# Fitting a nanobody to a helical face of a FIMAH protein

A helical surface that mixes greasy methionine and leucine with histidine, glutamine and charged side chains poses a chemical problem: how can a binder cover the nonpolar parts without stranding polar groups away from water? Here that surface belongs to a FIMAH domain-containing protein from Virgibacillus, and the binder is a 114-residue nanobody.

Target: MRRNYLLYTITTDDLTEKIAELKNQGEISGDETVRMLTMHLQAVKQFEKQQAAEKVVKHMDGFLQLLKRQYEVGDISEKGYRQMEIEAKSMQQQW

Starting binder: QVQLVETGGGLVQPGGSLRLSCTASGFTISDGVGTWYRQAPGKQRELVAVISADGDLTNYTDSVRGRFTISRDNTKNMVYLQMNSLKPEDTAVYYCNVGSSTSWGQGTQVTVSS

The two are predicted to dock like this:
């Protein structure tokens, strides 16, 4: 695809910041859930830096799997889950 | 249809080692994040370790870091937990999960007692 004009880009750092916001708002209740999700985003960040699109997409699938599981076990509210899911899928689609 | 089976638990003295295995049936685990949880009597199930689908990233709860190692063999459809330097507080039923599955196996009992 030809390089277009500057697009507003969602990064793994933006997703990490959103997780911290949701934890502070009480939408994510467990410290272990934050650690798990943040660990995955650290992996995606390394692949972002390398422009390794296949790895970015694959590991964002893993992030979405963990997000869904932690929502279903009650550690993430429906509001927090939906907000995080939208941003994560938007980030993934950029690749 | 999806089933997870944990094996490898047992009775061991403090300082001992055990290797837990998680076998998935009804689906392939190669694109799913692996996790281990444990549940001690009277407590809620807690996260112990996590491993990415490719196996290139791991993380652990603080109480087991440096003692436990999560790993996987996607060709065998298995996830493992190597537990070294076991302590009485590690006594629990251990459960695995993979991907977005919300089904739990029966777990495997680990008892650390002198």

Every structure and every verdict on binding here comes from computation, not experiment. Numbering runs sequentially along each chain rather than by an antibody scheme. Each round makes swaps in the template, the best binder so far, beginning with a design that cannot be reliably placed on the target.

## The methionine patch and the loops around it

Round 1. Does V50->I make this a better or a worse binder?

Prediction: A far better binder. The complex takes on a definite pose, with I50 in CDR2 grazing target M36, M39, H40 and L66. An extra methylene plausibly suits this largely nonpolar patch, though such light contact hardly explains so large a gain. The variant becomes the template.

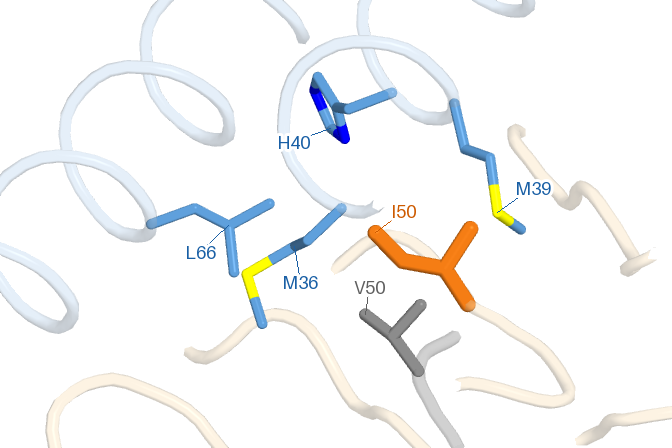
V50->I beside target M36, M39, H40 and L66, with the old side chain gray, the new one orange and target residues blue. Here and below, any dashes link polar atoms that lie close in one sampled model; the discussion ignores those that don't recur across predictions.

Round 2. Does the variant with D31->F and G99->K bind less or more avidly than the template?

Prediction: Far less avidly. In the template, D31 in CDR1 and G99 in CDR3 form backbone hydrogen bonds to target Q65 and R69, respectively. The variant has no dependable pose. Bulkier side chains may obstruct these close approaches, but neither swap can be blamed alone.

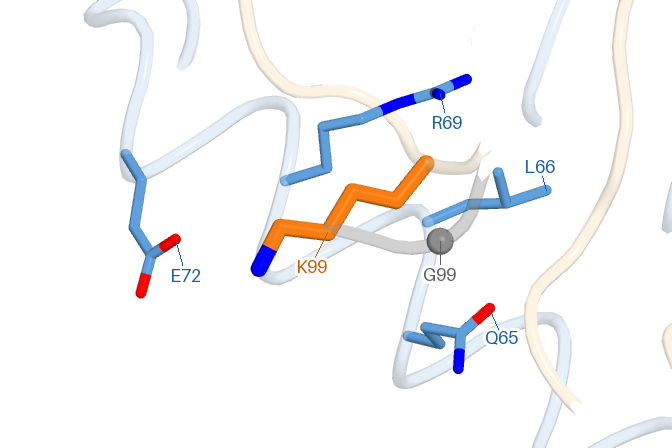
G99->K laid onto the earlier pose, near target Q65, L66, R69 and E72.

Round 3. If the binder carried I29->V and S100->R, would binding get stronger?

Prediction: No, it would weaken. Binder position 29 makes no lasting contact either way. In CDR3, S100 brushes target R69 and E72, while R100 brushes only R69, a possibly unwelcome like charge. Elsewhere, binder Y37 gains a hydrogen bond but L47 and L57 lose contacts, leaving the cause uncertain.

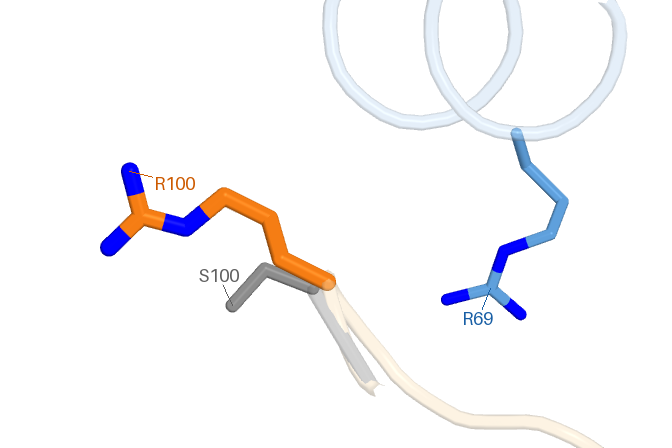
S100->R near target R69, with the old binder laid onto the new pose.

## CDR2, the histidines and the lysines

Round 4. What happens to binding with G32->N and L57->Y?

Prediction: It gets much weaker. Binder G32 only skims target Q65, but L57 in CDR2 nestles among target H40, A43, V44, F47 and H59. No reliable pose survives the swaps. Tyrosine may fit that hollow poorly, or CDR1 may need glycine's flexibility.

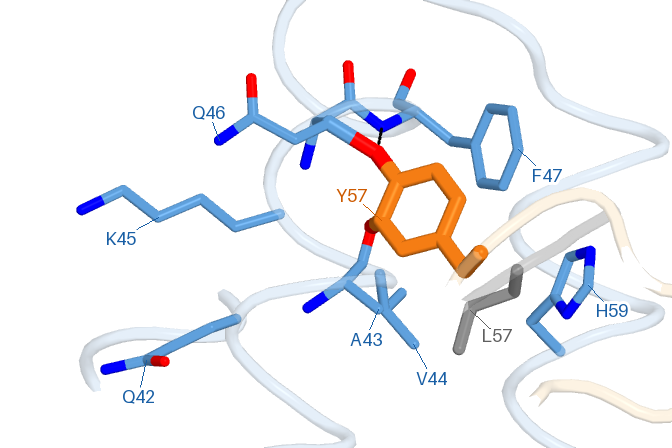
L57->Y with target residues including A43, V44, F47 and H59.

Round 5. Do D56->S and S100->R make a better or a worse binder?

Prediction: A far worse binder. Binder D56 forms salt bridges with target K55 and K58 and a hydrogen bond to H59, whereas the variant cannot be placed with confidence. Losing that negative charge is a likely cause, although replacing the lightly engaged S100 may contribute.

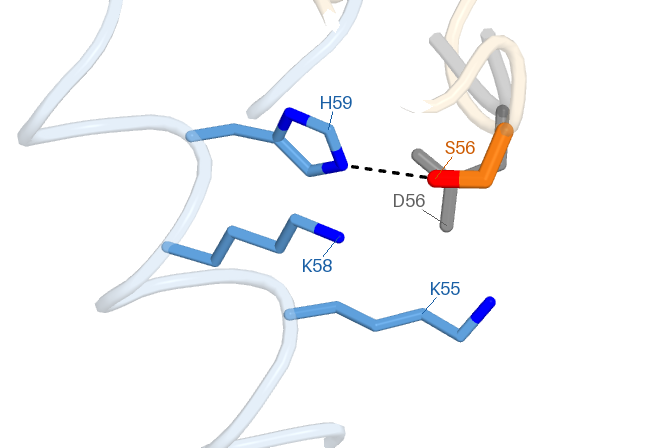
D56->S beside target K55, K58 and H59.

Round 6. Does the D54->E variant bind less or more avidly?

Prediction: Less avidly. Either acid at this CDR2 position rests against target K58 and forms a salt bridge with it. Meanwhile, binder I50 gains packing against target M39, and binder L57 loses it against target H40. The longer side chain may nudge the loop, so preserving charge need not preserve fit.

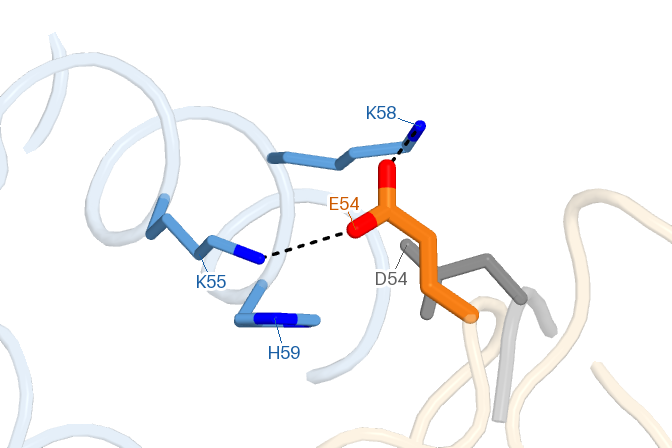
D54->E beside target K55, K58 and H59.

Round 7. Would G32->K with L57->I strengthen binding?

Prediction: No, it would weaken greatly. The model no longer settles on a pose. Isoleucine branches closer to the backbone than leucine and may sit badly between target H40, A43 and H59. Lysine could also crowd the spot where binder G32 skims target Q65.

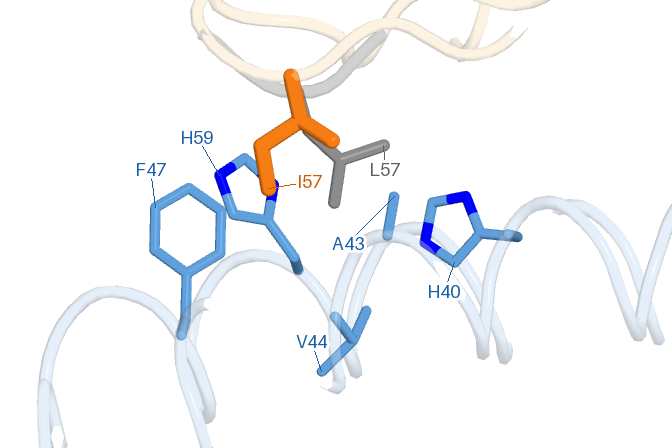
L57->I laid onto the earlier pose, among target H40, A43, V44, F47 and H59.

## CDR1 and CDR3 along the target's Q65 helix

Round 8. What happens if we go with S100->D?

Prediction: Binding gets weaker. Serine's faint contacts with target R69 and E72 give way to a salt bridge with target K68. That pairing may not repay the cost of drawing water away from the charges in this pose, particularly with the target's acidic E72 nearby.

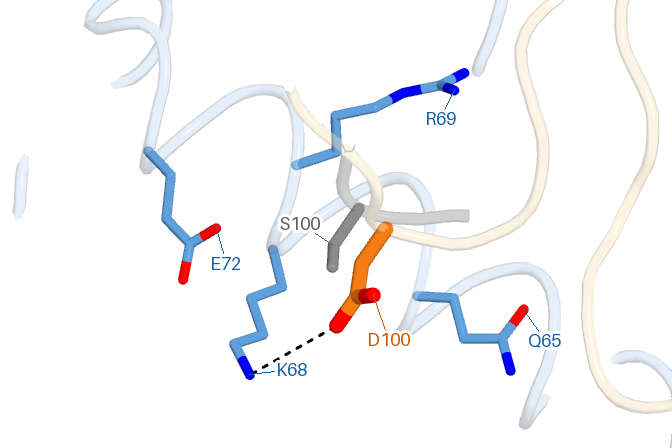
S100->D near target Q65, K68, R69 and E72.

Round 9. Do V33->L and S100->V yield a better or a worse binder?

Prediction: A far better binder. L33 in CDR1 keeps the backbone hydrogen bond to target Q65 and lies against Q65 and L66, where valine met G62 and L66. Binder V100 replaces serine's glancing contacts with packing against target Q65 and K68.

The pose shifts: framework Y37 settles against target R69 and Q70 and hydrogen-bonds to Q70, while binder T35 and L47 lose contacts. Better packing along this helix may explain the gain, though neither swap is isolated. Both join I50 in the template.

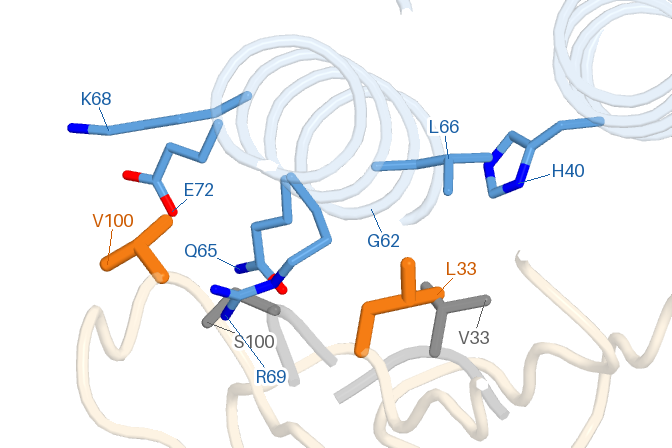
V33->L and S100->V with target residues including G62, Q65, L66 and K68.

Round 10. With D31->Y and N59->I, does the nanobody bind less or more avidly?

Prediction: Less avidly. Binder Y31 retains the backbone bond to target Q65. In CDR2, N59 lies against target M36 and M39, whereas I59 meets M39, H40 and A43. Binder L33 and T35 gain hydrogen bonds to target R69, but binder Y37 loses its packing there and its bond to target Q70, perhaps a poor trade.

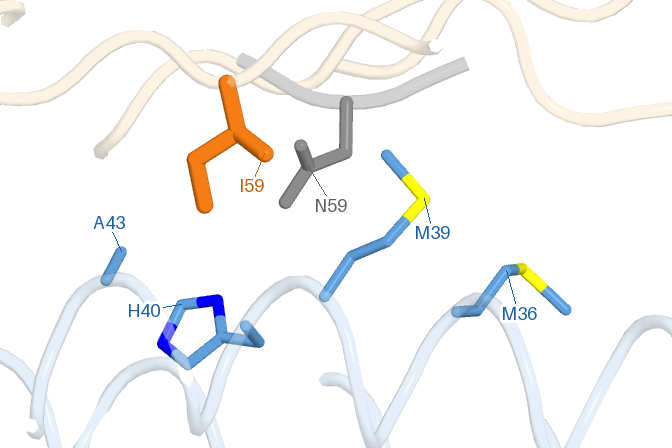
N59->I beside target M36, M39, H40 and A43.

Round 11. If the binder carried L33->T and L57->V, would it hold more tightly?

Prediction: No, far more loosely. Binder L33 covers target Q65 and L66, and binder L57 covers target H40, A43 and H59. With both shortened, no trustworthy pose emerges. These smaller, beta-branched residues may fail to fill one site or both.

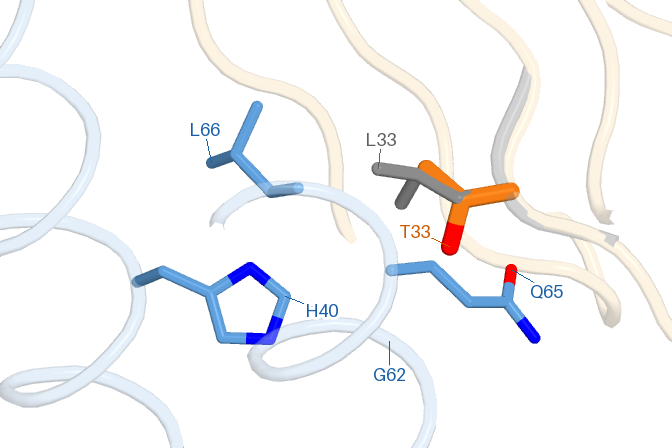
L33->T laid onto the earlier pose, near target H40, G62, Q65 and L66.

Round 12. What does G32->D do to binding?

Prediction: It gets much weaker. Where glycine skims target Q65, aspartate forms a salt bridge with target R69. The pose shifts, and although binder L47 and I50 gain packing, D31 and L33 lose their backbone bonds to target Q65. The new charge pair appears to come at the expense of CDR1's alignment.

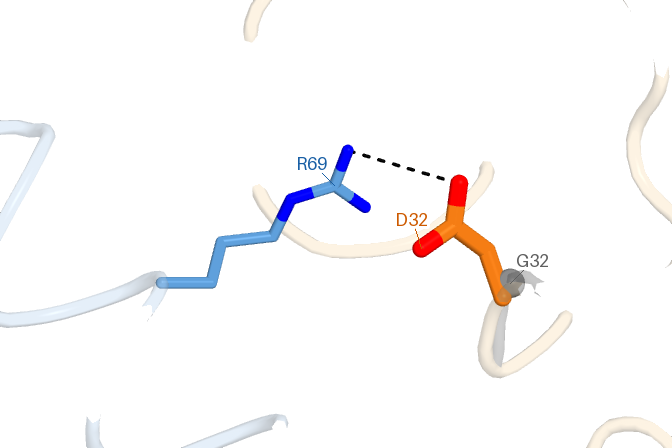
G32->D near target R69, with the old binder laid onto the new pose.

## Across the CDR2 footprint

Round 13. Is the binder better or worse with D54->Y and D56->M?

Prediction: Far worse. Binder Y54 leans on target K58 without the former salt bridge, and binder M56 makes no steady contact where aspartate hydrogen-bonded to target H59. Binder D31 picks up a bridge to target K58 but loses its bond to Q65. This lysine-bearing edge seems to prefer acidic partners to hydrophobic ones.

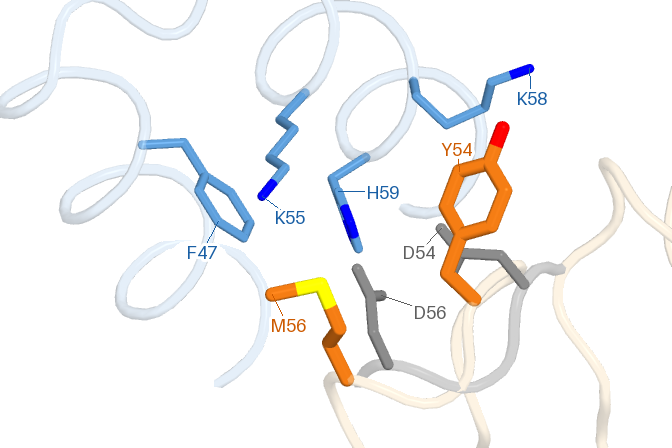
D54->Y and D56->M near target F47, K55, K58 and H59.

Round 14. Does the L57->G variant bind less or more avidly?

Prediction: Far less avidly. Removing the side chain that rests on target H40, A43 and H59 is enough to leave the pose unresolved. Leucine probably acts as an anchor, though glycine may also loosen the loop.

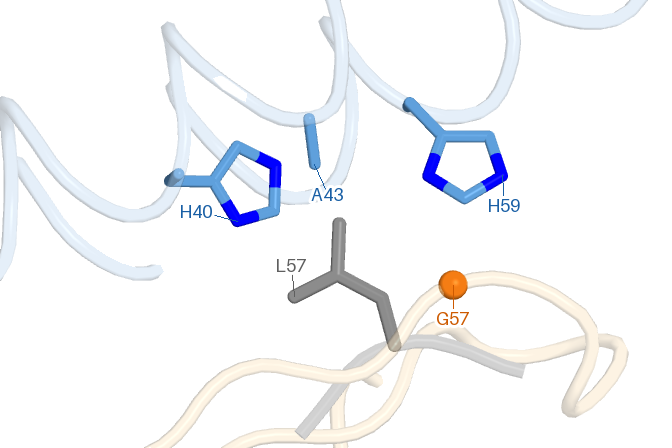
L57->G beside target H40, A43 and H59.

Round 15. Would binding get stronger with L57->N and G99->N?

Prediction: No, it would weaken sharply. No convincing pose remains. Asparagine is a polar substitute for the leucine beside target A43, and replacing binder G99 may disturb its backbone bond to target R69. Their effects cannot be separated here.

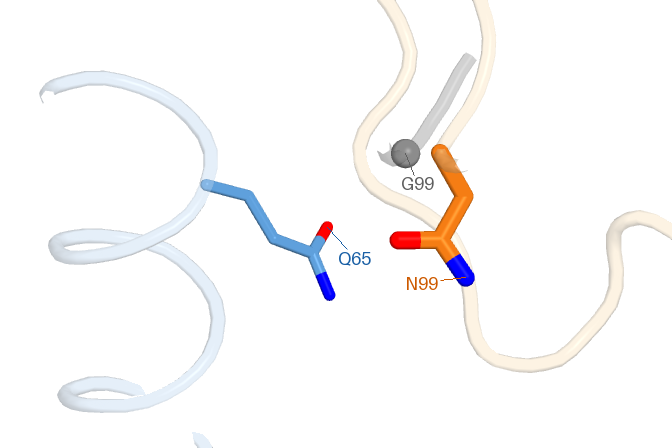
G99->N laid onto the earlier pose, near target Q65.

Round 16. What happens with D31->S and N59->G?

Prediction: Binding gets weaker. Binder S31 keeps the backbone bond to target Q65, but binder G59 only brushes target M36 and M39, against which asparagine packed. Binder R65 also loses its packing against target M39. Thinner coverage of the methionines may outweigh a new salt bridge from binder D54 to target K55.

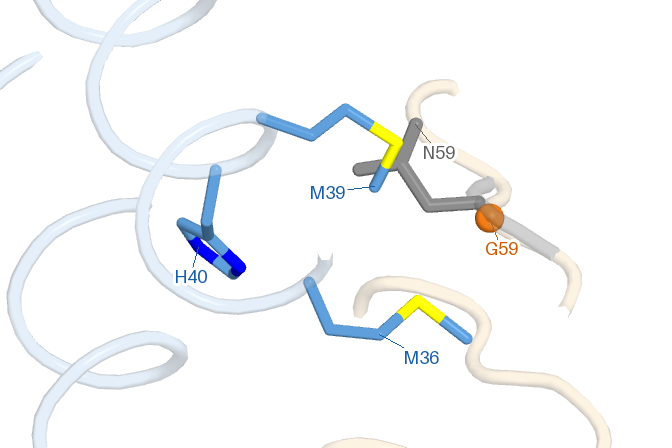
N59->G beside target M36, M39 and H40.

Round 17. Do I50->Y and V100->D make a better or a worse binder?

Prediction: A better binder. Binder Y50 keeps isoleucine's packing against target M36 and L66 and adds both packing and a hydrogen bond with H40. Binder D100 gives up valine's packing and merely grazes target Q65, K68 and R69. Tyrosine's ring and hydroxyl seem suited to this mixed patch, but neither swap is tested alone on this template. Both are kept.

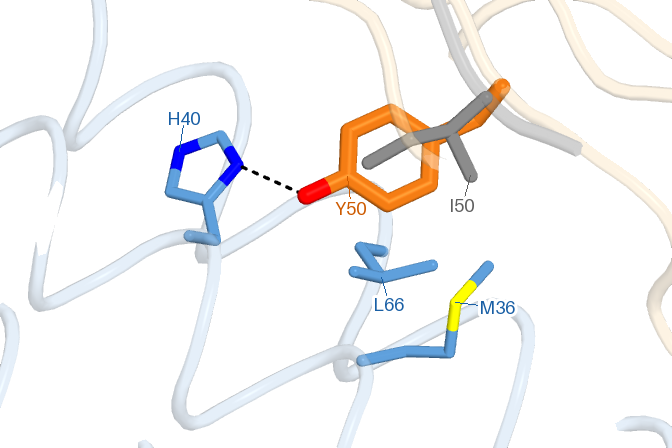
I50->Y beside target M36, H40 and L66.

## The whole interface

The best design comes from round 17 and differs from the start by V33->L, V50->Y and S100->D. It has a confidently modelled interface and is predicted to bind far better than the starting nanobody.

Final binder: QVQLVETGGGLVQPGGSLRLSCTASGFTISDGLGTWYRQAPGKQRELVAYISADGDLTNYTDSVRGRFTISRDNTKNMVYLQMNSLKPEDTAVYYCNVGDSTSWGQGTQVTVSS

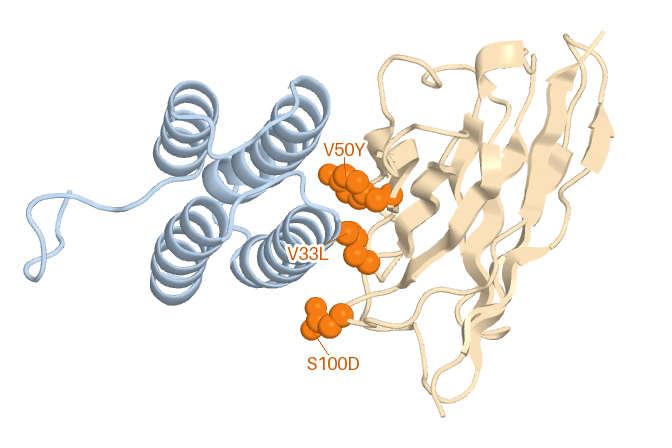
The final complex, with the target pale blue, the binder pale orange and side chains that differ from the start as orange spheres.

At the center of the site, the predictions favor well-fitted hydrophobic side chains. Binder position 57 wants leucine against target H40, A43 and H59, and every variant replacing it loses its pose. At binder position 50, facing target M36, H40 and L66, isoleucine beats valine, and the best design carries tyrosine. Binder L33 covers target Q65 and L66, while binder N59 covers the methionines.

Around that center, the predictions favor aspartates at binder positions 54 and 56, facing target K58 and K55. They also favor keeping binder G32 and G99, in loops that make backbone hydrogen bonds to target Q65 and R69. Framework Y37, L47 and W104 add modelled packing, though no swap tests them.

The predictions argue against lengthening binder D54, stripping the acids from CDR2, or adding a salt bridge for its own sake. Binder position 100 has no settled preference, since aspartate hurts alone on an earlier template yet appears in the best design. A new contact is best judged together with whatever packing and backbone bonds it displaces.